A nanobody against a HigA2-like protein from Burkholderia

Let's begin with a glutamate, a charged residue on a helix amid largely hydrophobic neighbours. It belongs to our target, a HigA2-like helix-turn-helix domain-containing protein from Burkholderia. Every structure and outcome here is a prediction, with no experimental measurement behind it.

The target is: MKRRSSHRRAGRPPAESDSDFDLDLADEAMLAAKSRFVQKLNMLMATYGLSEAEAAAIAEMVRPPDTPAQRERLRNVSLDQLIMTLMSFGQHVEIVVTPAERPGLTGITVSA

The starting nanobody is: QLQLVESGGGLVQPGGSLRLSCEASGFTFNSLFMAWYRQAPGKQRELVAFIFPAGLKYYADSVKGRFTISRDNAKNTVYLQMNSLRPEDTAIYYCAKAVVTSSGRVEHYWGKGTPVTVSS

Numbering runs sequentially along each chain, not by an antibody scheme. Our glutamate is target E54, which initially hydrogen-bonds to binder Y37 and H108. Mutations are always in the binder, and each variant is built on and compared with the incumbent, the best design so far.

We start with G55R+Y58D+V106I. In CDR2, G55 grazes target Q81 and Y58 rests on target A57 and M61; in CDR3, V106 meets target Y48. The mutations render the binder less sticky in the prediction. No reliable pose emerges, but a charged aspartate may suit that hydrophobic patch poorly.

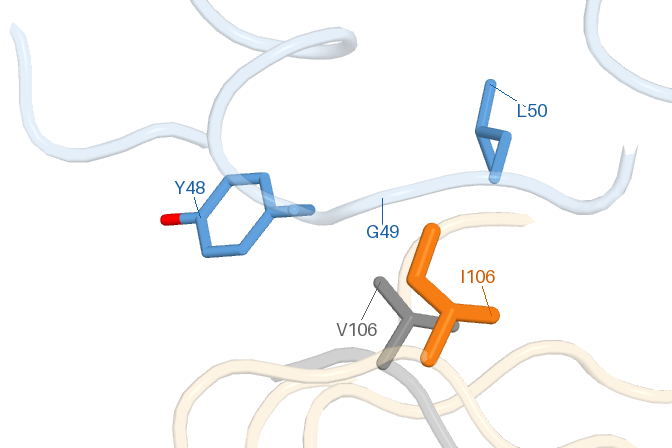
V106I beside target Y48, G49 and L50, with the old side chain gray, the new one orange and target residues blue. These views use one predicted model apiece and draw its polar contacts as dashes; only those that persist from model to model count as bonds in the text.

L32Y+F33N changes CDR1, where L32 touches target M45 and F89, and F33 touches target M45, L50 and E54. Under this pair, the interface is predicted to weaken. The pose is uncertain, though added polarity near target M45 is a plausible cost.

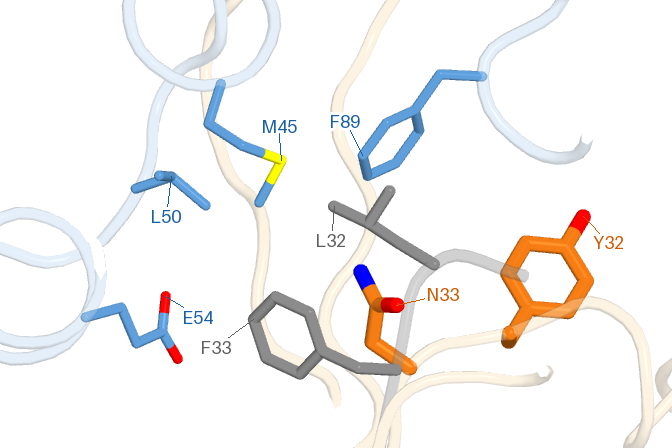
L32Y+F33N, laid onto the earlier pose, with target M45, L50, E54 and F89.

Next is F52I+L56I in CDR2. F52 lies against target M45, T85 and F89, and L56 against target L82. This is expected to weaken the complex. We get no dependable contacts, but since both replacements remain hydrophobic, shape may matter.

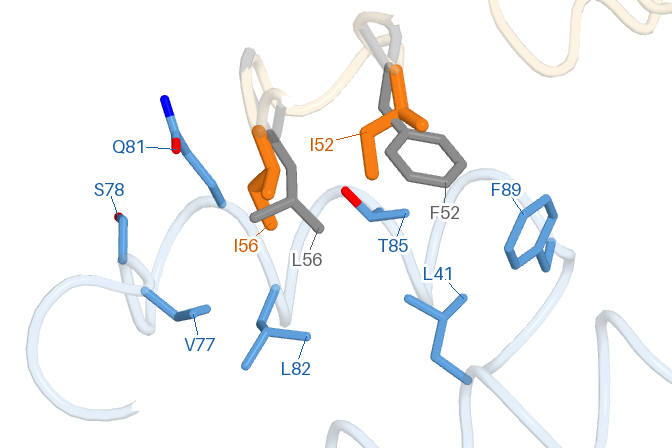
F52I+L56I, laid onto the earlier pose, near target L41, L82, T85 and F89.

G104P+V106A+H108Y takes us to CDR3. G104 brushes target T47 and Y48, V106 packs against target Y48, and H108 hydrogen-bonds to target E54. Predicted target engagement is greatly improved, and this becomes the incumbent.

P104 now settles against target T47 and Y48, and A106 makes a backbone-to-backbone hydrogen bond with that tyrosine. Y108 keeps the bond to target E54, reaches target L50, and hydrogen-bonds to the side chain and backbone of target S51. Perhaps proline steadies the loop, alanine lets it approach and tyrosine spans more surface, but we cannot divide the credit.

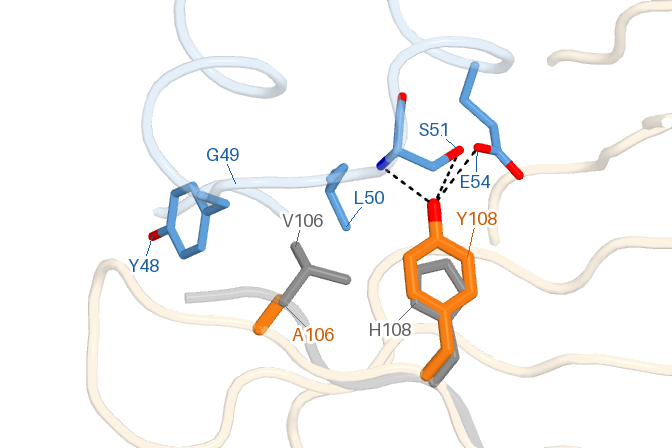
V106A+H108Y with target Y48, G49, L50, S51 and E54.

Now consider Y58F+V100P. In the incumbent, Y58 touches target A57, and V100 in CDR3 touches target Y48. With these mutations, the binder is predicted to rank above the incumbent, and both carry forward. F58 contacts target A57, I58 and M61, while P100 only skims target Y48. Shedding the hydroxyl may let the ring sit better on a nonpolar patch, although the proline could also contribute.

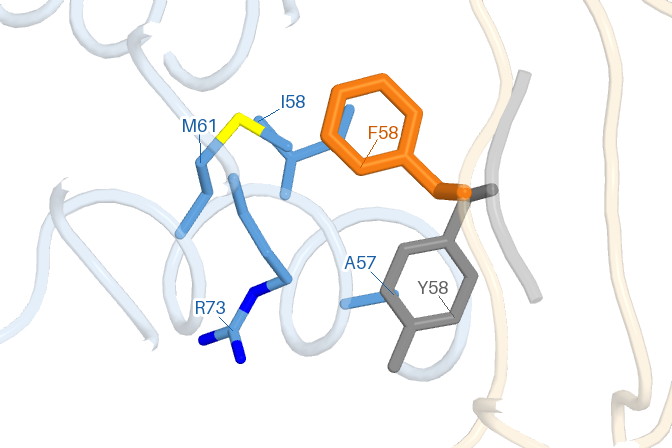
Y58F with target A57, I58, M61 and R73.

F52T+F58W alters two CDR2 rings: F52, now against target L41, M45, T85 and F89, and F58 on its patch. The pair makes the modelled binder far less sticky. T52 keeps only target T85, with a hydrogen bond, and W58 trades target I58 and M61 for a bond to target E60. The new bonds apparently cannot repay the lost packing.

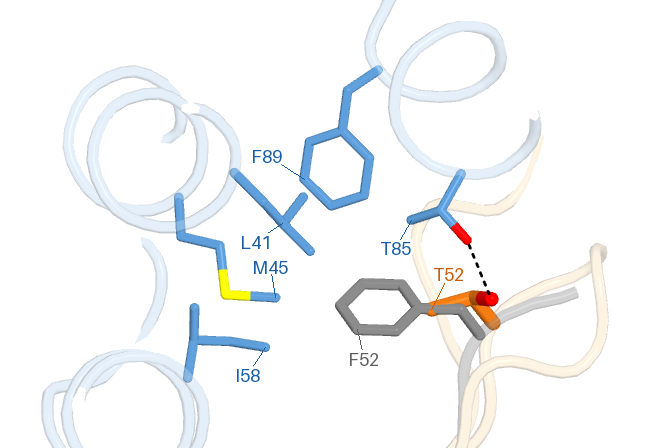
F52T with target L41, M45, I58, T85 and F89.

In F50H+G55L, also in CDR2, F50 starts against target E54, A57 and I58, while G55 hardly reaches target Q81. Under these mutations, the computed interface becomes much weaker. H50 retains only target E54, and L55 gains nothing. The smaller, more polar ring probably covers the helix less well.

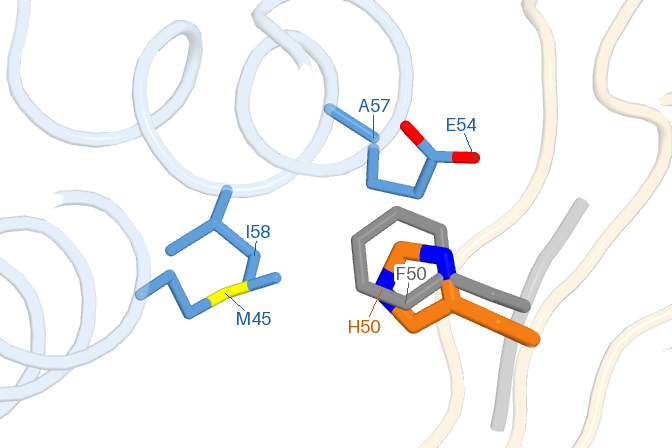
F50H with target M45, E54, A57 and I58.

Take F33Q+F58Y. F33 contacts target M45, L50 and E54, and F58 contacts target A57, I58 and M61. We expect a much weaker complex from this one. There is no trustworthy pose, but both mutations bring polar groups to mostly nonpolar surfaces, which may be the cost.

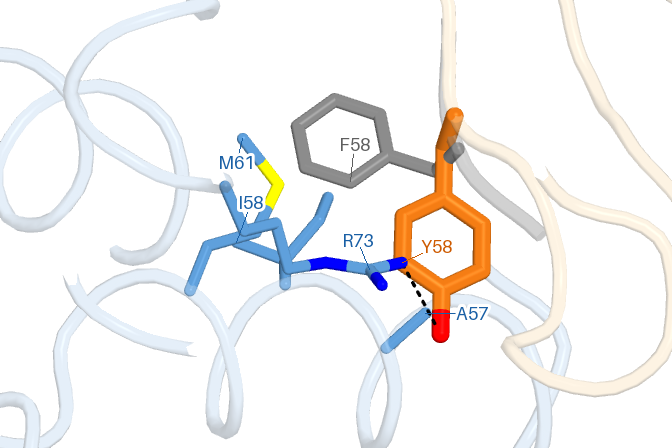
F58Y with target A57, I58, M61 and R73.

F52T+P104M replaces the ring lying among target L41, M45, T85 and F89, and the proline on target T47 and Y48. Predicted engagement is sharply reduced. The binder cannot be placed reliably, so lost ring packing and a looser CDR3 are only guesses.

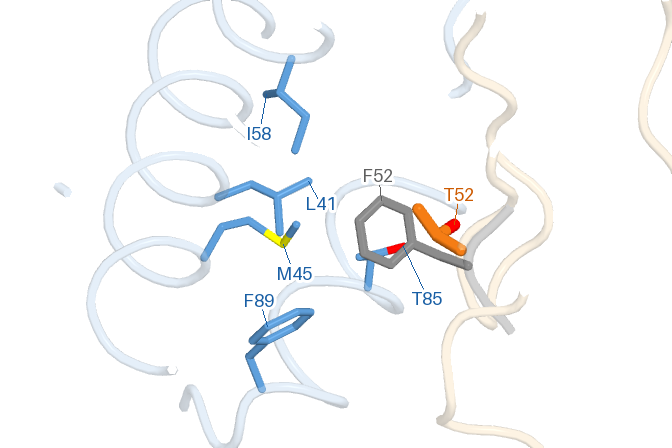
F52T, laid onto the earlier pose, with target L41, M45, I58, T85 and F89.

What about L32N+G55L? L32 currently touches target Y48 and F89, and G55 grazes target Q81. With this pair, the binder's predicted rank falls far below the incumbent's. N32 finds no steady contact, and L55 again adds nothing. Elsewhere, binder A54 and A106 lose their backbone bonds to target Q81 and Y48, respectively, and binder P104 leaves target T47. The leucine at 32 may help seat the neighbouring loops.

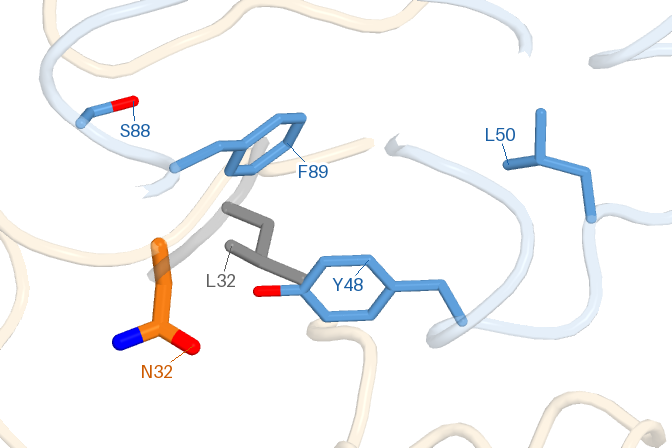
L32N with target Y48, L50, S88 and F89.

F33A+F52L changes two rings that share target M45, with F33 also reaching target L50 and F52 reaching target F89. The mutations leave the modelled binder much less sticky. No clear pose results; shrinking both side chains may leave this hydrophobic surface underfilled.

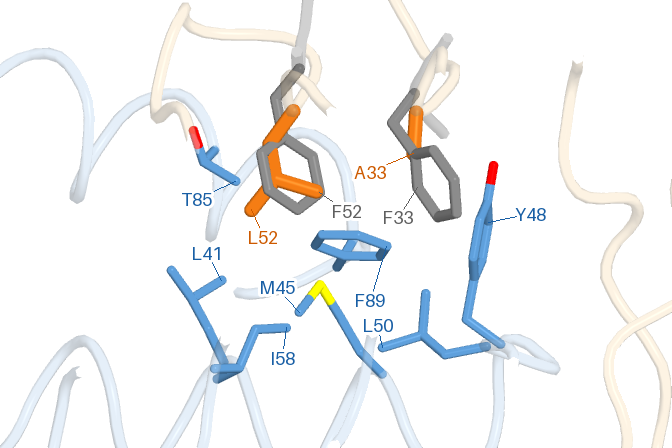
F33A+F52L near target L41, M45, L50, T85 and F89.

In F33N+A54H, F33 again starts on target M45, L50 and E54, while A54 in CDR2 touches target M84 and bonds through its backbone to target Q81. Under this pair, the interface is predicted to become far weaker. Without a reliable pose, we can only suspect asparagine's polarity or histidine's bulk.

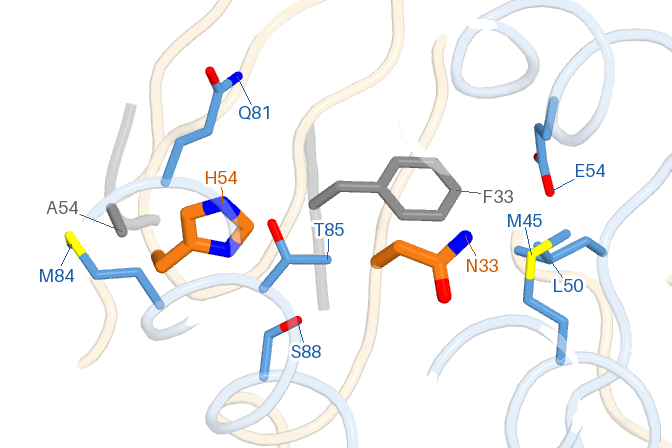
F33N+A54H near target M45, L50, E54, Q81 and M84.

F58Y+A106V+Y108H restores three starting residues. F58 covers target A57, I58 and M61, A106 bonds to target Y48, and Y108 spans target L50, S51 and E54. The change is expected to weaken the complex greatly. Y58 loses target I58, V106 lacks the backbone bond, and H108 keeps only target E54. This supports our reading of the earlier gains without separating them.

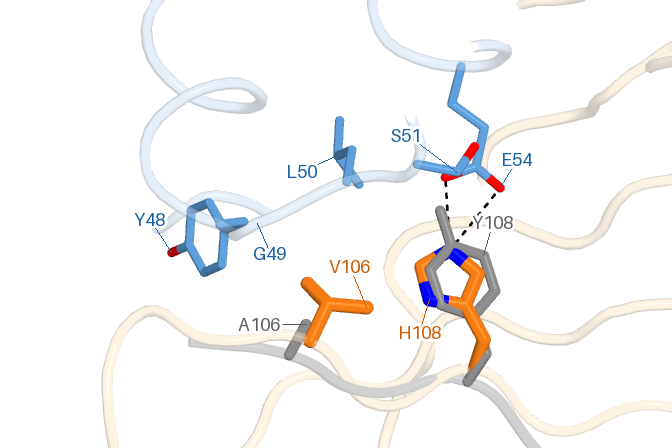
A106V+Y108H with target Y48, G49, L50, S51 and E54.

Then there is F33L+S103P. F33 lies against target M45, L50 and E54, and S103 in CDR3 just brushes target Y48. Predicted engagement improves, giving us a new incumbent. L33 touches only target E54, and P103 has no steady partner; binder F52 gains target I58, while binder L56 loses target T85. These contacts don't readily explain the gain, though proline may stiffen the loop usefully.

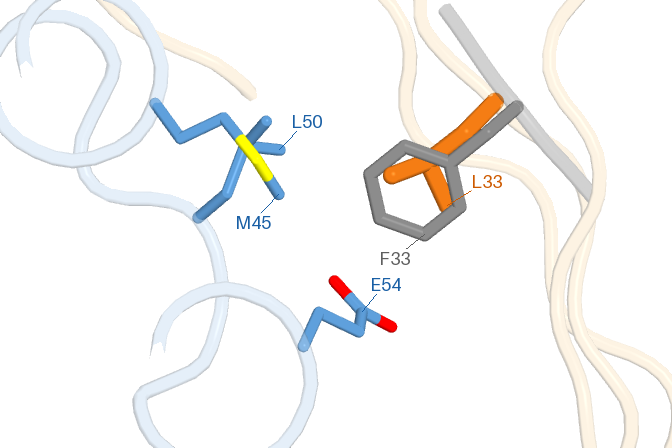
F33L with target M45, L50 and E54.

F50W+F52T returns to CDR2, where F50 covers target E54, A57 and I58, and F52 meets target L41, M45, I58, T85 and F89. With these mutations, the binder is predicted to rank far below the incumbent. Its pose is unresolved. Tryptophan may crowd the helix, and threonine probably cannot fill the space a ring leaves.

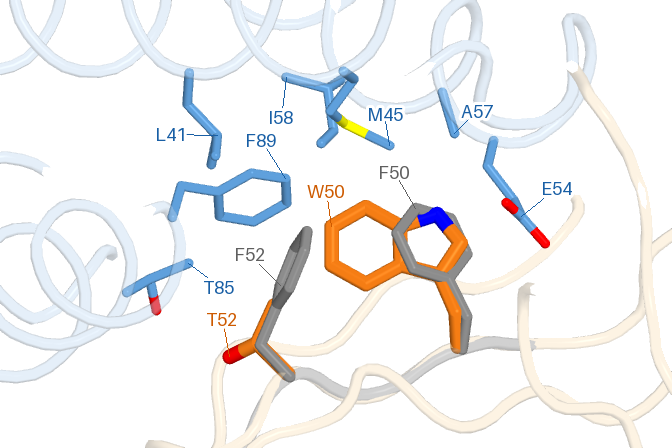
F50W+F52T, laid onto the earlier pose, near target M45, E54, A57, I58 and F89.

In L33F+F58Y, L33 starts against target E54, and F58 against target A57, I58 and M61. The pair renders the binder far less sticky in the prediction. F33 regains target M45 and L50, but Y58 holds only target A57. Once more, the hydroxyl may keep that ring from seating fully.

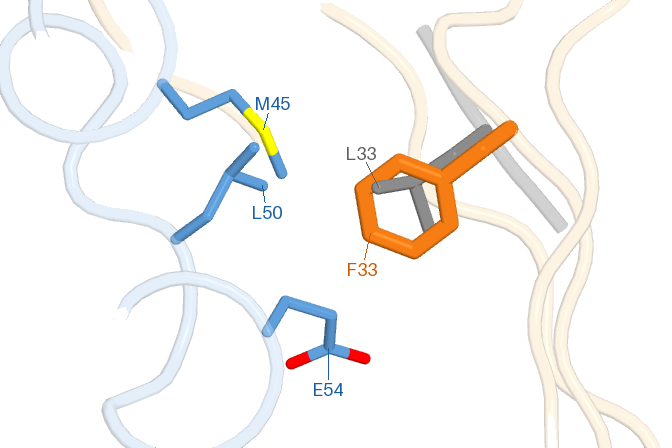
L33F with target M45, L50 and E54.

The best design therefore carries F33L+Y58F+V100P+S103P+G104P+V106A+H108Y. It is predicted to bind far better than the start, with a confidently modelled interface.

Its sequence is: QLQLVESGGGLVQPGGSLRLSCEASGFTFNSLLMAWYRQAPGKQRELVAFIFPAGLKFYADSVKGRFTISRDNAKNTVYLQMNSLRPEDTAIYYCAKAVPTSPPRAEYYWGKGTPVTVSS

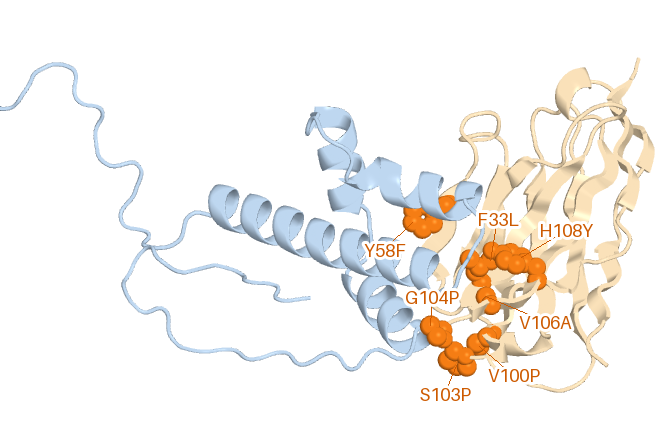
The whole final complex, with the target pale blue, the binder pale orange and side chains that differ from the start as orange spheres.

So what does this target want? Mutations always come in groups here, so each preference is an inference. The predictions favor phenylalanines at binder positions 50, 52 and 58, covering the hydrophobic helix faces around target M45, I58 and F89, with leucines at binder 32 and 33. They favor tyrosine at binder 108, joining the untested framework Y37 in hydrogen bonds to target S51 and E54. Near target T47 and Y48, they favor a proline-rich CDR3 with a small alanine at 106, whose backbone pairs with the target's.

They disfavor polar replacements at binder 32, 33 and 50, smaller side chains at 52, and charge, a hydroxyl or extra bulk at 58. The favored binder keeps its central packing nonpolar and makes its hydrogen bonds where the target offers backbone, a serine and our opening glutamate.